User: The target is a FixH family protein.

Target sequence: MQLKLPYDTGGKEPGAKGTATLTVNPATTGGNQLTLVVAAADGKPVDVPETQLSFTLPDRDLGPLPVKLTKSGTGAWSGTAQLPLAGDWVAAVVVRSSDIDQDTETKQLTIG

Starting minibinder: MNENQRRIQERLYQDEKKRLQRLIRYFKEKIRRSRDGEELRFYKERLEKTEKALERLERKIERFRQQ

Structure prediction before any mutation:
């Protein structure tokens, strides 16, 4: 499962605006492998000072469950999450492009 | 966007607003306590950028609520 989250921190630096792409595998209950790639407006991966990822299952009042992200390459982070219940989850992604400028975006995902 | 996702996004916007307000207070305090002109200039620049970020966020929140 892949989620694309357009973001704009309002900053002027490289990586202030672009797309965060979250890959969730296998996108089922239990353990999931996560990759987050931040790409600038030109489509090239870009390093930013910080990214954050969490999951909430609002129908069950579960979360936010934060994900420990580890840098895995240029503009890339990886981690794991235990998603214990099926349902309509909300992923929240924070991209911080400077010491001040950041943006928070959300996407729904269904875990079966 | 469903109601649950909207509620979570609204909460995240309010959290970001609080973060920016804390930074504004921090930079105002650093300006007040500054003992040299270079330090003063640096924190005044940071304050101005943070205030503009808050204004941008408030417009973003307004647009979000009109949808």
């Amino acid at each position: 499962m892949q989620l694309k989250l357009p973001y704009d921190t309002g900053g002027k630096e490289p990586g202030a605006k672009g797309t965060a792409t979250l890959t969730v595998n296998p996108a089922t209950t239990g353990g999931n492998q996560l990759t987050l790639v931040v790409a600038a407006a030109d489509g090239k991966p870009v390093d930013v000072p910080e990214t954050q990822l969490s999951f909430t299952l609002p129908d069950r009042d579960l979360g936010p469950l934060p994900v420990k992200l580890t840098k895995s390459g240029t503009g890339a982070w990886s981690g794991t999450a235990q998603l214990p219940l099926a349902g309509d989850w909300v992923a929240a992604v924070v991209v911080r492009s400077s010491d001040i400028d950041q943006d928070t975006e959300t996407k729904q995902l269904t875990i079966g | 966007m469903n109601e649950n996702q909207r509620r979570i996004q609204e909460r995240l916007y309010q959290d970001e607003k609080k973060r920016l307000q804390r930074l504004i207070r921090y930079f105002k305090e650093k300006i007040r306590r500054s003992r040299d002109g270079e330090e003063l200039r640096f924190y005044k620049e940071r304050l101005e950028k943070t205030e503009k970020a808050l204004e941008r966020l408030e417009r973003k929140i307004e647009r979000f609520r009109q949808q």

All structures and binding changes discussed here are computed predictions, not laboratory measurements. What does N4G/E16Q/R56H do to the binder?

Reply: It is predicted to be helpful and becomes the working design. Arg56 only rests against the target's Gly10, whereas His56 lies along Asp8, Thr9 and Gly10 and hydrogen-bonds to their stretch of backbone. That may outweigh the bonds that binder positions 4 and 16 lose to target Asp59 and Gln102.

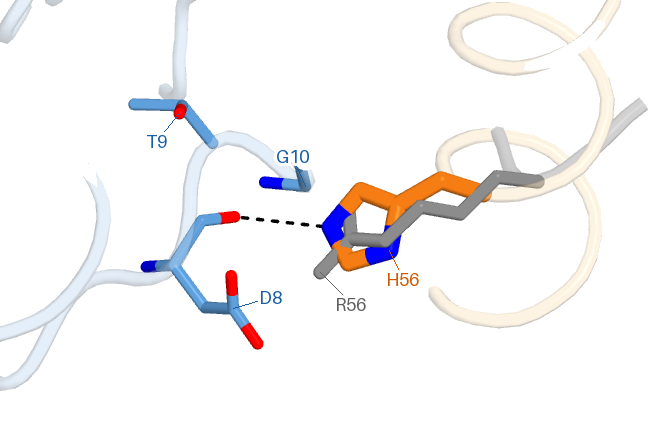
R56H beside target Asp8, Thr9 and Gly10, with the old side chain gray, the new one orange and target residues blue. Dashes in these pictures mark polar contacts in a single prediction; the text counts only contacts that most of the models share.

User: What about I8L/R19I/R46T?

Reply: Computed binding goes down sharply. No reliable pose emerges, so the new contacts are unknown. The lost arginines bond to the target's Asp99–Ile100 loop, suggesting that this acidic region suits long, positive side chains.

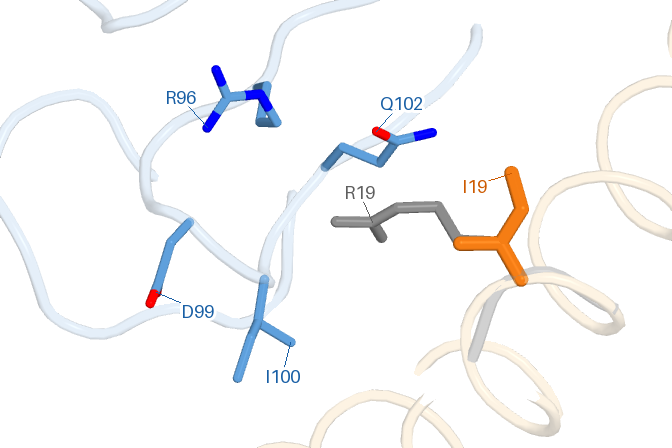
R19I laid onto the earlier design's pose, near target Arg96, Asp99, Ile100 and Gln102.

User: And I8V/K60G?

Reply: This mutant is expected to reduce affinity. The smaller Val8 keeps contact with target Thr56 and Val90 but misses Pro58, while glycine removes Lys60's salt bridges to target Asp103 and Glu105.

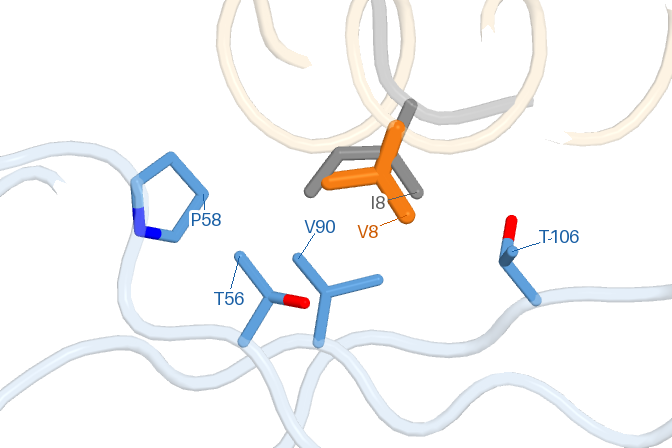
I8V among target Thr56, Pro58, Val90 and Thr106.

User: How does G4F/I8V/H56R fare?

Reply: The modelled interface deteriorates. Phe4 gains contact with target Pro58 and Asp59, but Val8 again loses Pro58. Arg56 trades histidine's backbone bonds for a salt bridge to target Asp101. The new contacts apparently fail to cover the losses.

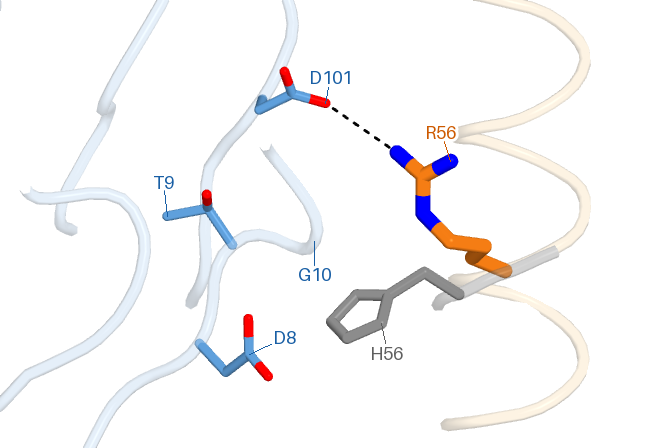
H56R with target Asp8, Thr9, Gly10 and Asp101.

User: What happens with N2P/Q16R?

Reply: Computed binding goes up, and both substitutions join the working design. Pro2 leans on target Gln108, replacing a hydrogen bond. Where Gln16 only grazes the target, Arg16 lies against Gln102 and bonds to the Ile100 backbone, although the binder's Arg19 loses its bonds to that loop. Arginine's reach and charge may suit the acidic surroundings, and proline may steady the start of the first helix.

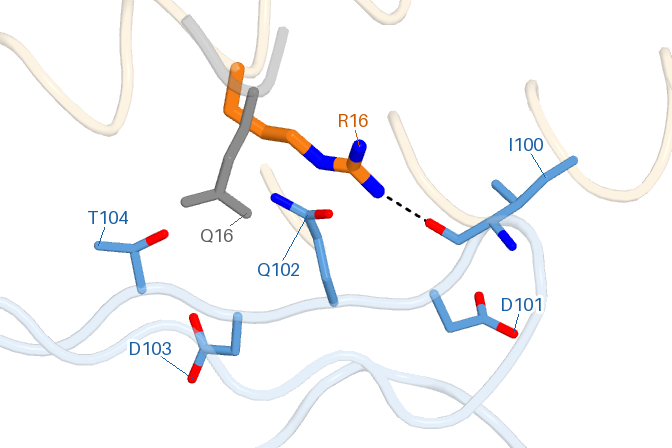
Q16R beside the target stretch from Ile100 to Thr104.

User: What about P2I/A53T/H56N?

Reply: It is predicted to be very harmful. Ile2 still touches target Gln108, and Thr53 adds a hydrogen bond to target Asp101. Asn56, however, only brushes the target's Gly10, so losing histidine's packing and backbone bonds is a plausible cause.

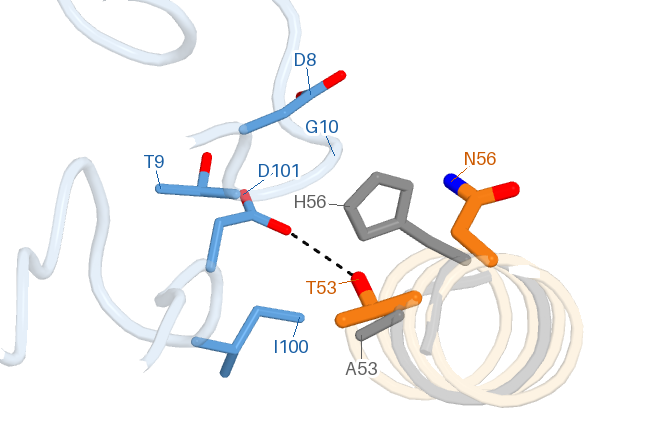
H56N and A53T with target Asp8, Thr9, Gly10, Ile100 and Asp101.

User: And Q9E/R16M?

Reply: The modelled interface deteriorates badly. Glu9 loses glutamine's bonds to the target backbone at Thr104 and Thr106 and brings negative charge near Glu105. Met16 lies along the same target strand but cannot make arginine's bond to Ile100. Both substitutions remove hydrogen-bond donors, which may explain the drop.

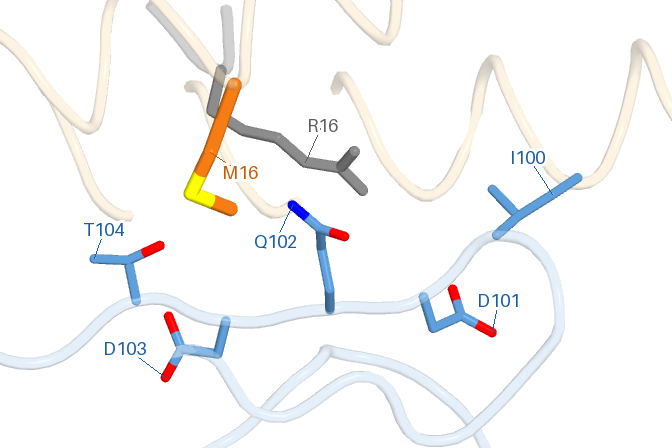
R16M alongside target residues Ile100 to Thr104.

User: What does Q5K/L20V/K60Q do?

Reply: Expected affinity falls steeply. Lys5 preserves glutamine's packing but not its backbone bonds to target Thr106 and Gln108. Val20 loses a marginal contact with target Ile100, and Gln60 swaps salt bridges for hydrogen bonds, perhaps a poor trade beside acidic residues.

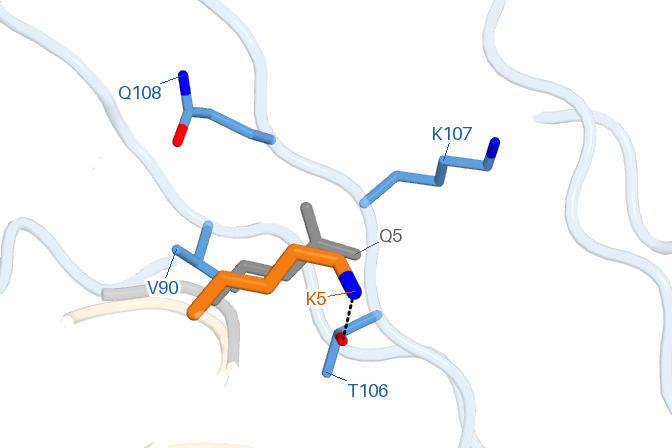
Q5K with target Val90, Thr106, Lys107 and Gln108.

User: How about I8L/R16V?

Reply: The pair is predicted to be harmful. Leu8 matches isoleucine in size but branches differently and loses target Pro58. Val16 seems too short to reach the target's Ile100 backbone and only skims Gln102 and Thr104.

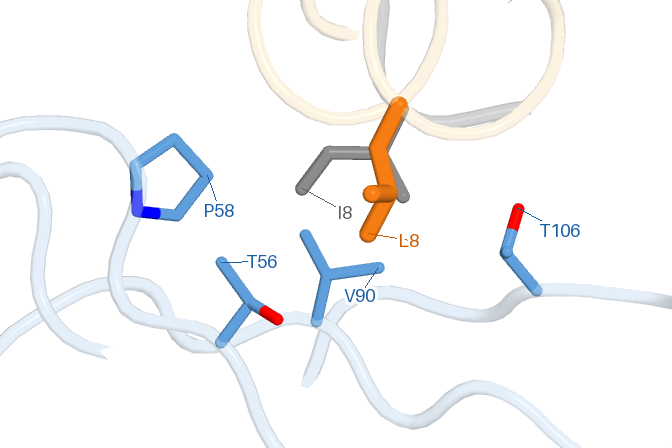
I8L near target Thr56, Pro58, Val90 and Thr106.

User: What comes of Q9R/K60E?

Reply: Computed binding drops a long way. The binder shifts, and Arg9 retains none of glutamine's hydrogen bonds. Glu60 has no stable contact, plausibly because lysine's former partners, target Asp103 and Glu105, repel it.

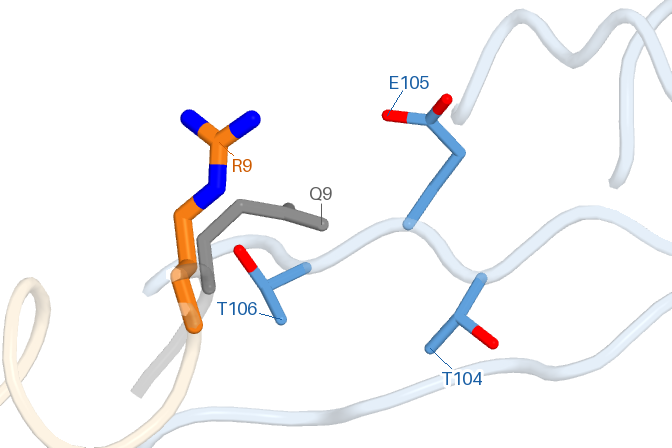
Q9R beside target Thr104, Glu105 and Thr106.

User: And Q5E/R16Y/K60R?

Reply: This mutant is expected to reduce affinity greatly. Glu5 lacks glutamine's amide donor and loses the backbone bonds to target Thr106 and Gln108. Arg60 keeps the salt bridge to target Asp103 but not Glu105. Tyr16 bonds to the target backbone at Ile100 and Gln102, apparently without compensating.

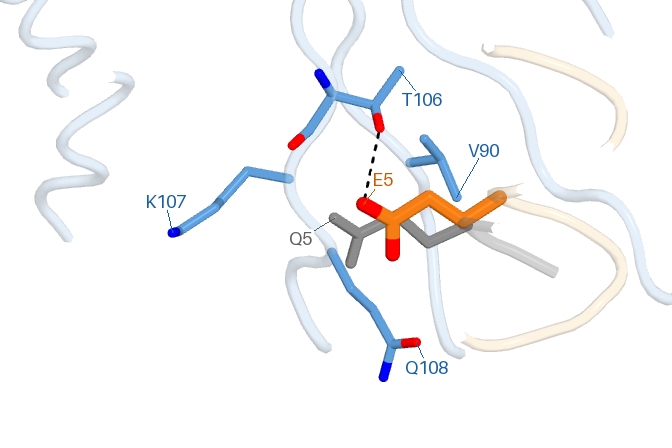
Q5E near target Val90, Thr106, Lys107 and Gln108.

User: What about P2L/Q9R?

Reply: The modelled interface gets much worse. Leu2 keeps the contact with target Gln108. Arg9 gains a salt bridge to target Glu105 but loses the Thr104 backbone bond, and the binder's Gln5 loses its bond to target Gln108. Fitting this strand may matter more than complementing its charge.

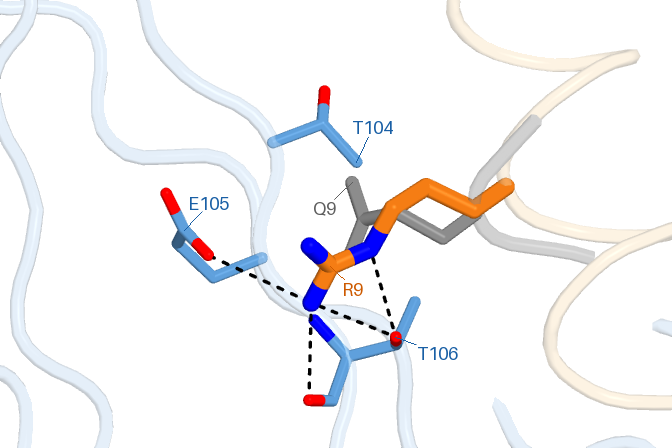
Q9R with target Thr104, Glu105 and Thr106.

User: How does Q5H/L12I/K60I fare?

Reply: It is predicted to be strongly harmful. Ile12 touches target Thr104 as leucine does. The likelier causes are His5, which packs in glutamine's place without its backbone bonds, and Ile60, which cannot form lysine's salt bridges.

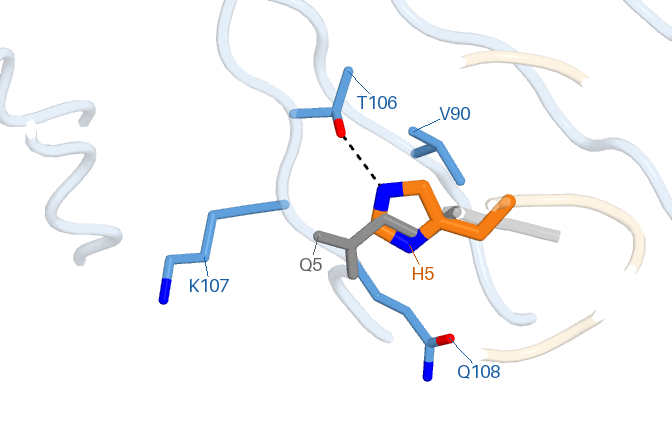
Q5H among target Val90, Thr106, Lys107 and Gln108.

User: What does R16K/K60R do?

Reply: Computed binding goes down markedly, even though both charges are conserved. Lys16 bonds to the target backbone at Gln102 instead of Ile100. Arg60 keeps the salt bridges and adds a backbone bond to target Asp8. These contacts do not explain so large a loss.

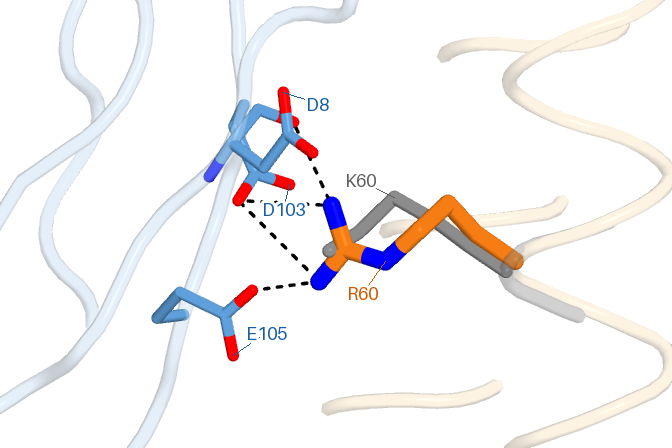
K60R with target Asp8, Asp103 and Glu105.

User: And P2D/I8Y/K60S?

Reply: A large loss of affinity is expected. Asp2 puts negative charge near target Asp88, and Ser60 forfeits lysine's salt bridges. Tyr8 keeps target Thr56 but loses Pro58 and Val90, suggesting that its ring fits this patch poorly.

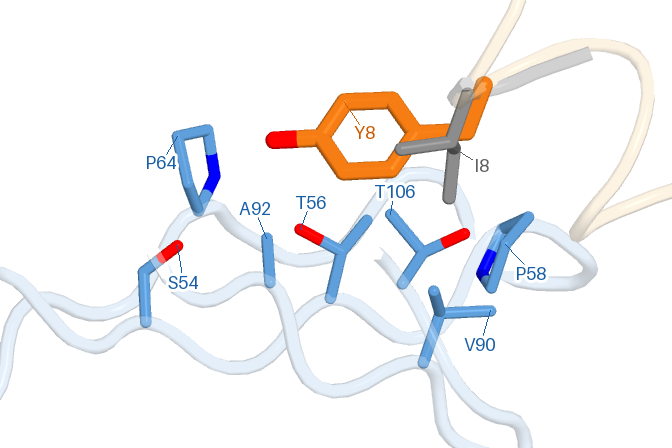
I8Y amid target residues including Thr56, Pro58, Val90 and Ala92.

User: What happens with P2W/I8H?

Reply: The modelled interface deteriorates severely. Trp2 spreads beyond target Gln108 onto Pro58, Asp88 and Val90, while the more polar His8 loses target Pro58. Broader contact at the binder's tip may be no replacement for a well-fitted hydrophobic side chain on the helix.

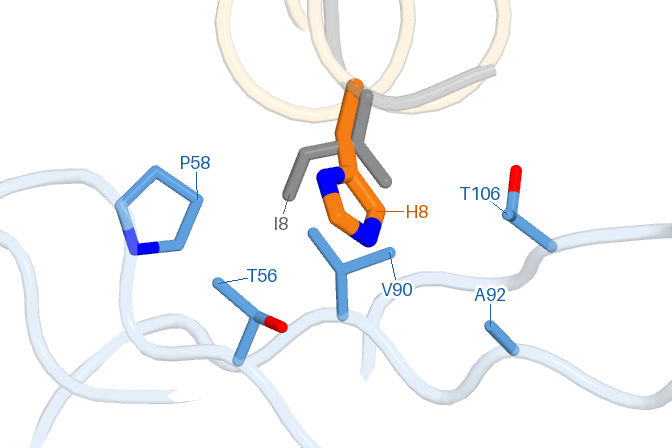
I8H with target Thr56, Pro58, Val90, Ala92 and Thr106.

User: How about Q5Y/R16Q?

Reply: Computed binding falls substantially. Tyr5 keeps the bonds to target Thr106 but loses the one to Gln108. Gln16 bonds to target Thr104 in place of the Ile100 backbone and removes a positive charge. Either substitution could be responsible.

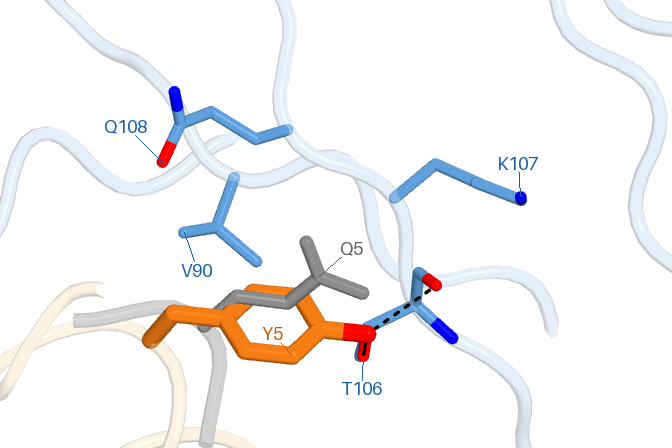
Q5Y beside target Val90, Thr106, Lys107 and Gln108.

User: What about Y13W/R46K?

Reply: This mutant is expected to enhance affinity and becomes the working design. Tyr13 hardly meets the target, whereas Trp13 hydrogen-bonds to its Asp103 and to the Thr104 backbone. Lys46 keeps the salt bridge to target Asp99 but loses contact with Ile100. Tryptophan, with its ring NH donor, is the likelier contributor, though no mutant isolates it.

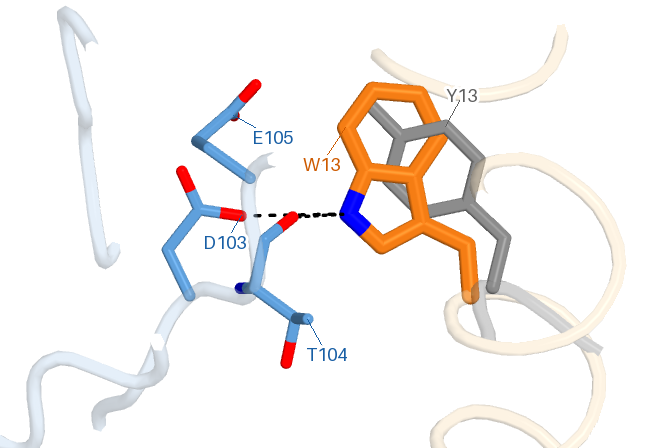
Y13W beside target Asp103, Thr104 and Glu105.

User: And I8D/L12N?

Reply: The pair is predicted to be harmful. The binder's Asp8 retains target Val90 but loses Thr56 and Pro58, while Asn12 still touches target Thr104. Replacing hydrophobic side chains with polar ones probably makes this face of the helix costlier to bury.

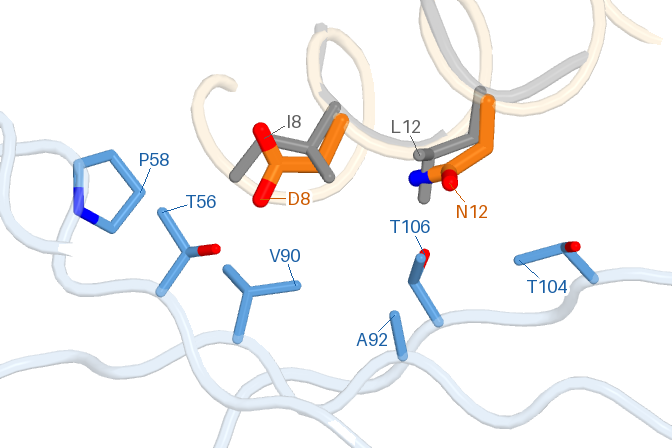
I8D and L12N with target residues including Thr56, Pro58, Val90 and Thr104.

User: Which design is best overall?

Reply: The working design carrying N2P/N4G/Y13W/E16R/R46K/R56H relative to the start. Its predicted binding is far better than the starting design's, and its interface is modelled with confidence.

Final sequence: MPEGQRRIQERLWQDRKKRLQRLIRYFKEKIRRSRDGEELRFYKEKLEKTEKALEHLERKIERFRQQ

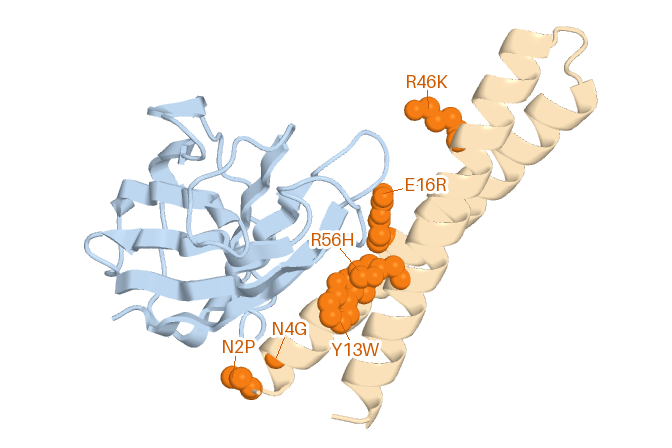
The whole final complex, with the target pale blue, the binder pale orange and side chains that differ from the start as orange spheres.

User: What does this target want from a binder?

Reply: The predictions favor a first helix whose side chains hydrogen-bond to the target backbone from Ile100 to Gln108. The binder's Gln5 and Gln9 supply neutral amides that can both donate and accept, while Trp13 and Arg16 add donors farther along. Beside them, Ile8 provides a branched hydrophobic fit to target Thr56, Pro58 and Val90, Leu12 covers target Thr104, and Pro2 meets target Gln108.

On the second helix, they favor His56 against the target's Asp8–Gly10 backbone and lysines facing acidic residues: Lys46 for target Asp99, Lys49 for Asp101, and Lys60 for Asp103 and Glu105.

They disfavor replacing the binder's Gln5 or Gln9, changing the shape or polarity of Ile8, giving up His56, stripping positive charges, or placing acids near the target's own. Even exchanging Arg16 and Lys60 is predicted to be costly. Because every mutant combines substitutions, these preferences for single positions remain inferences.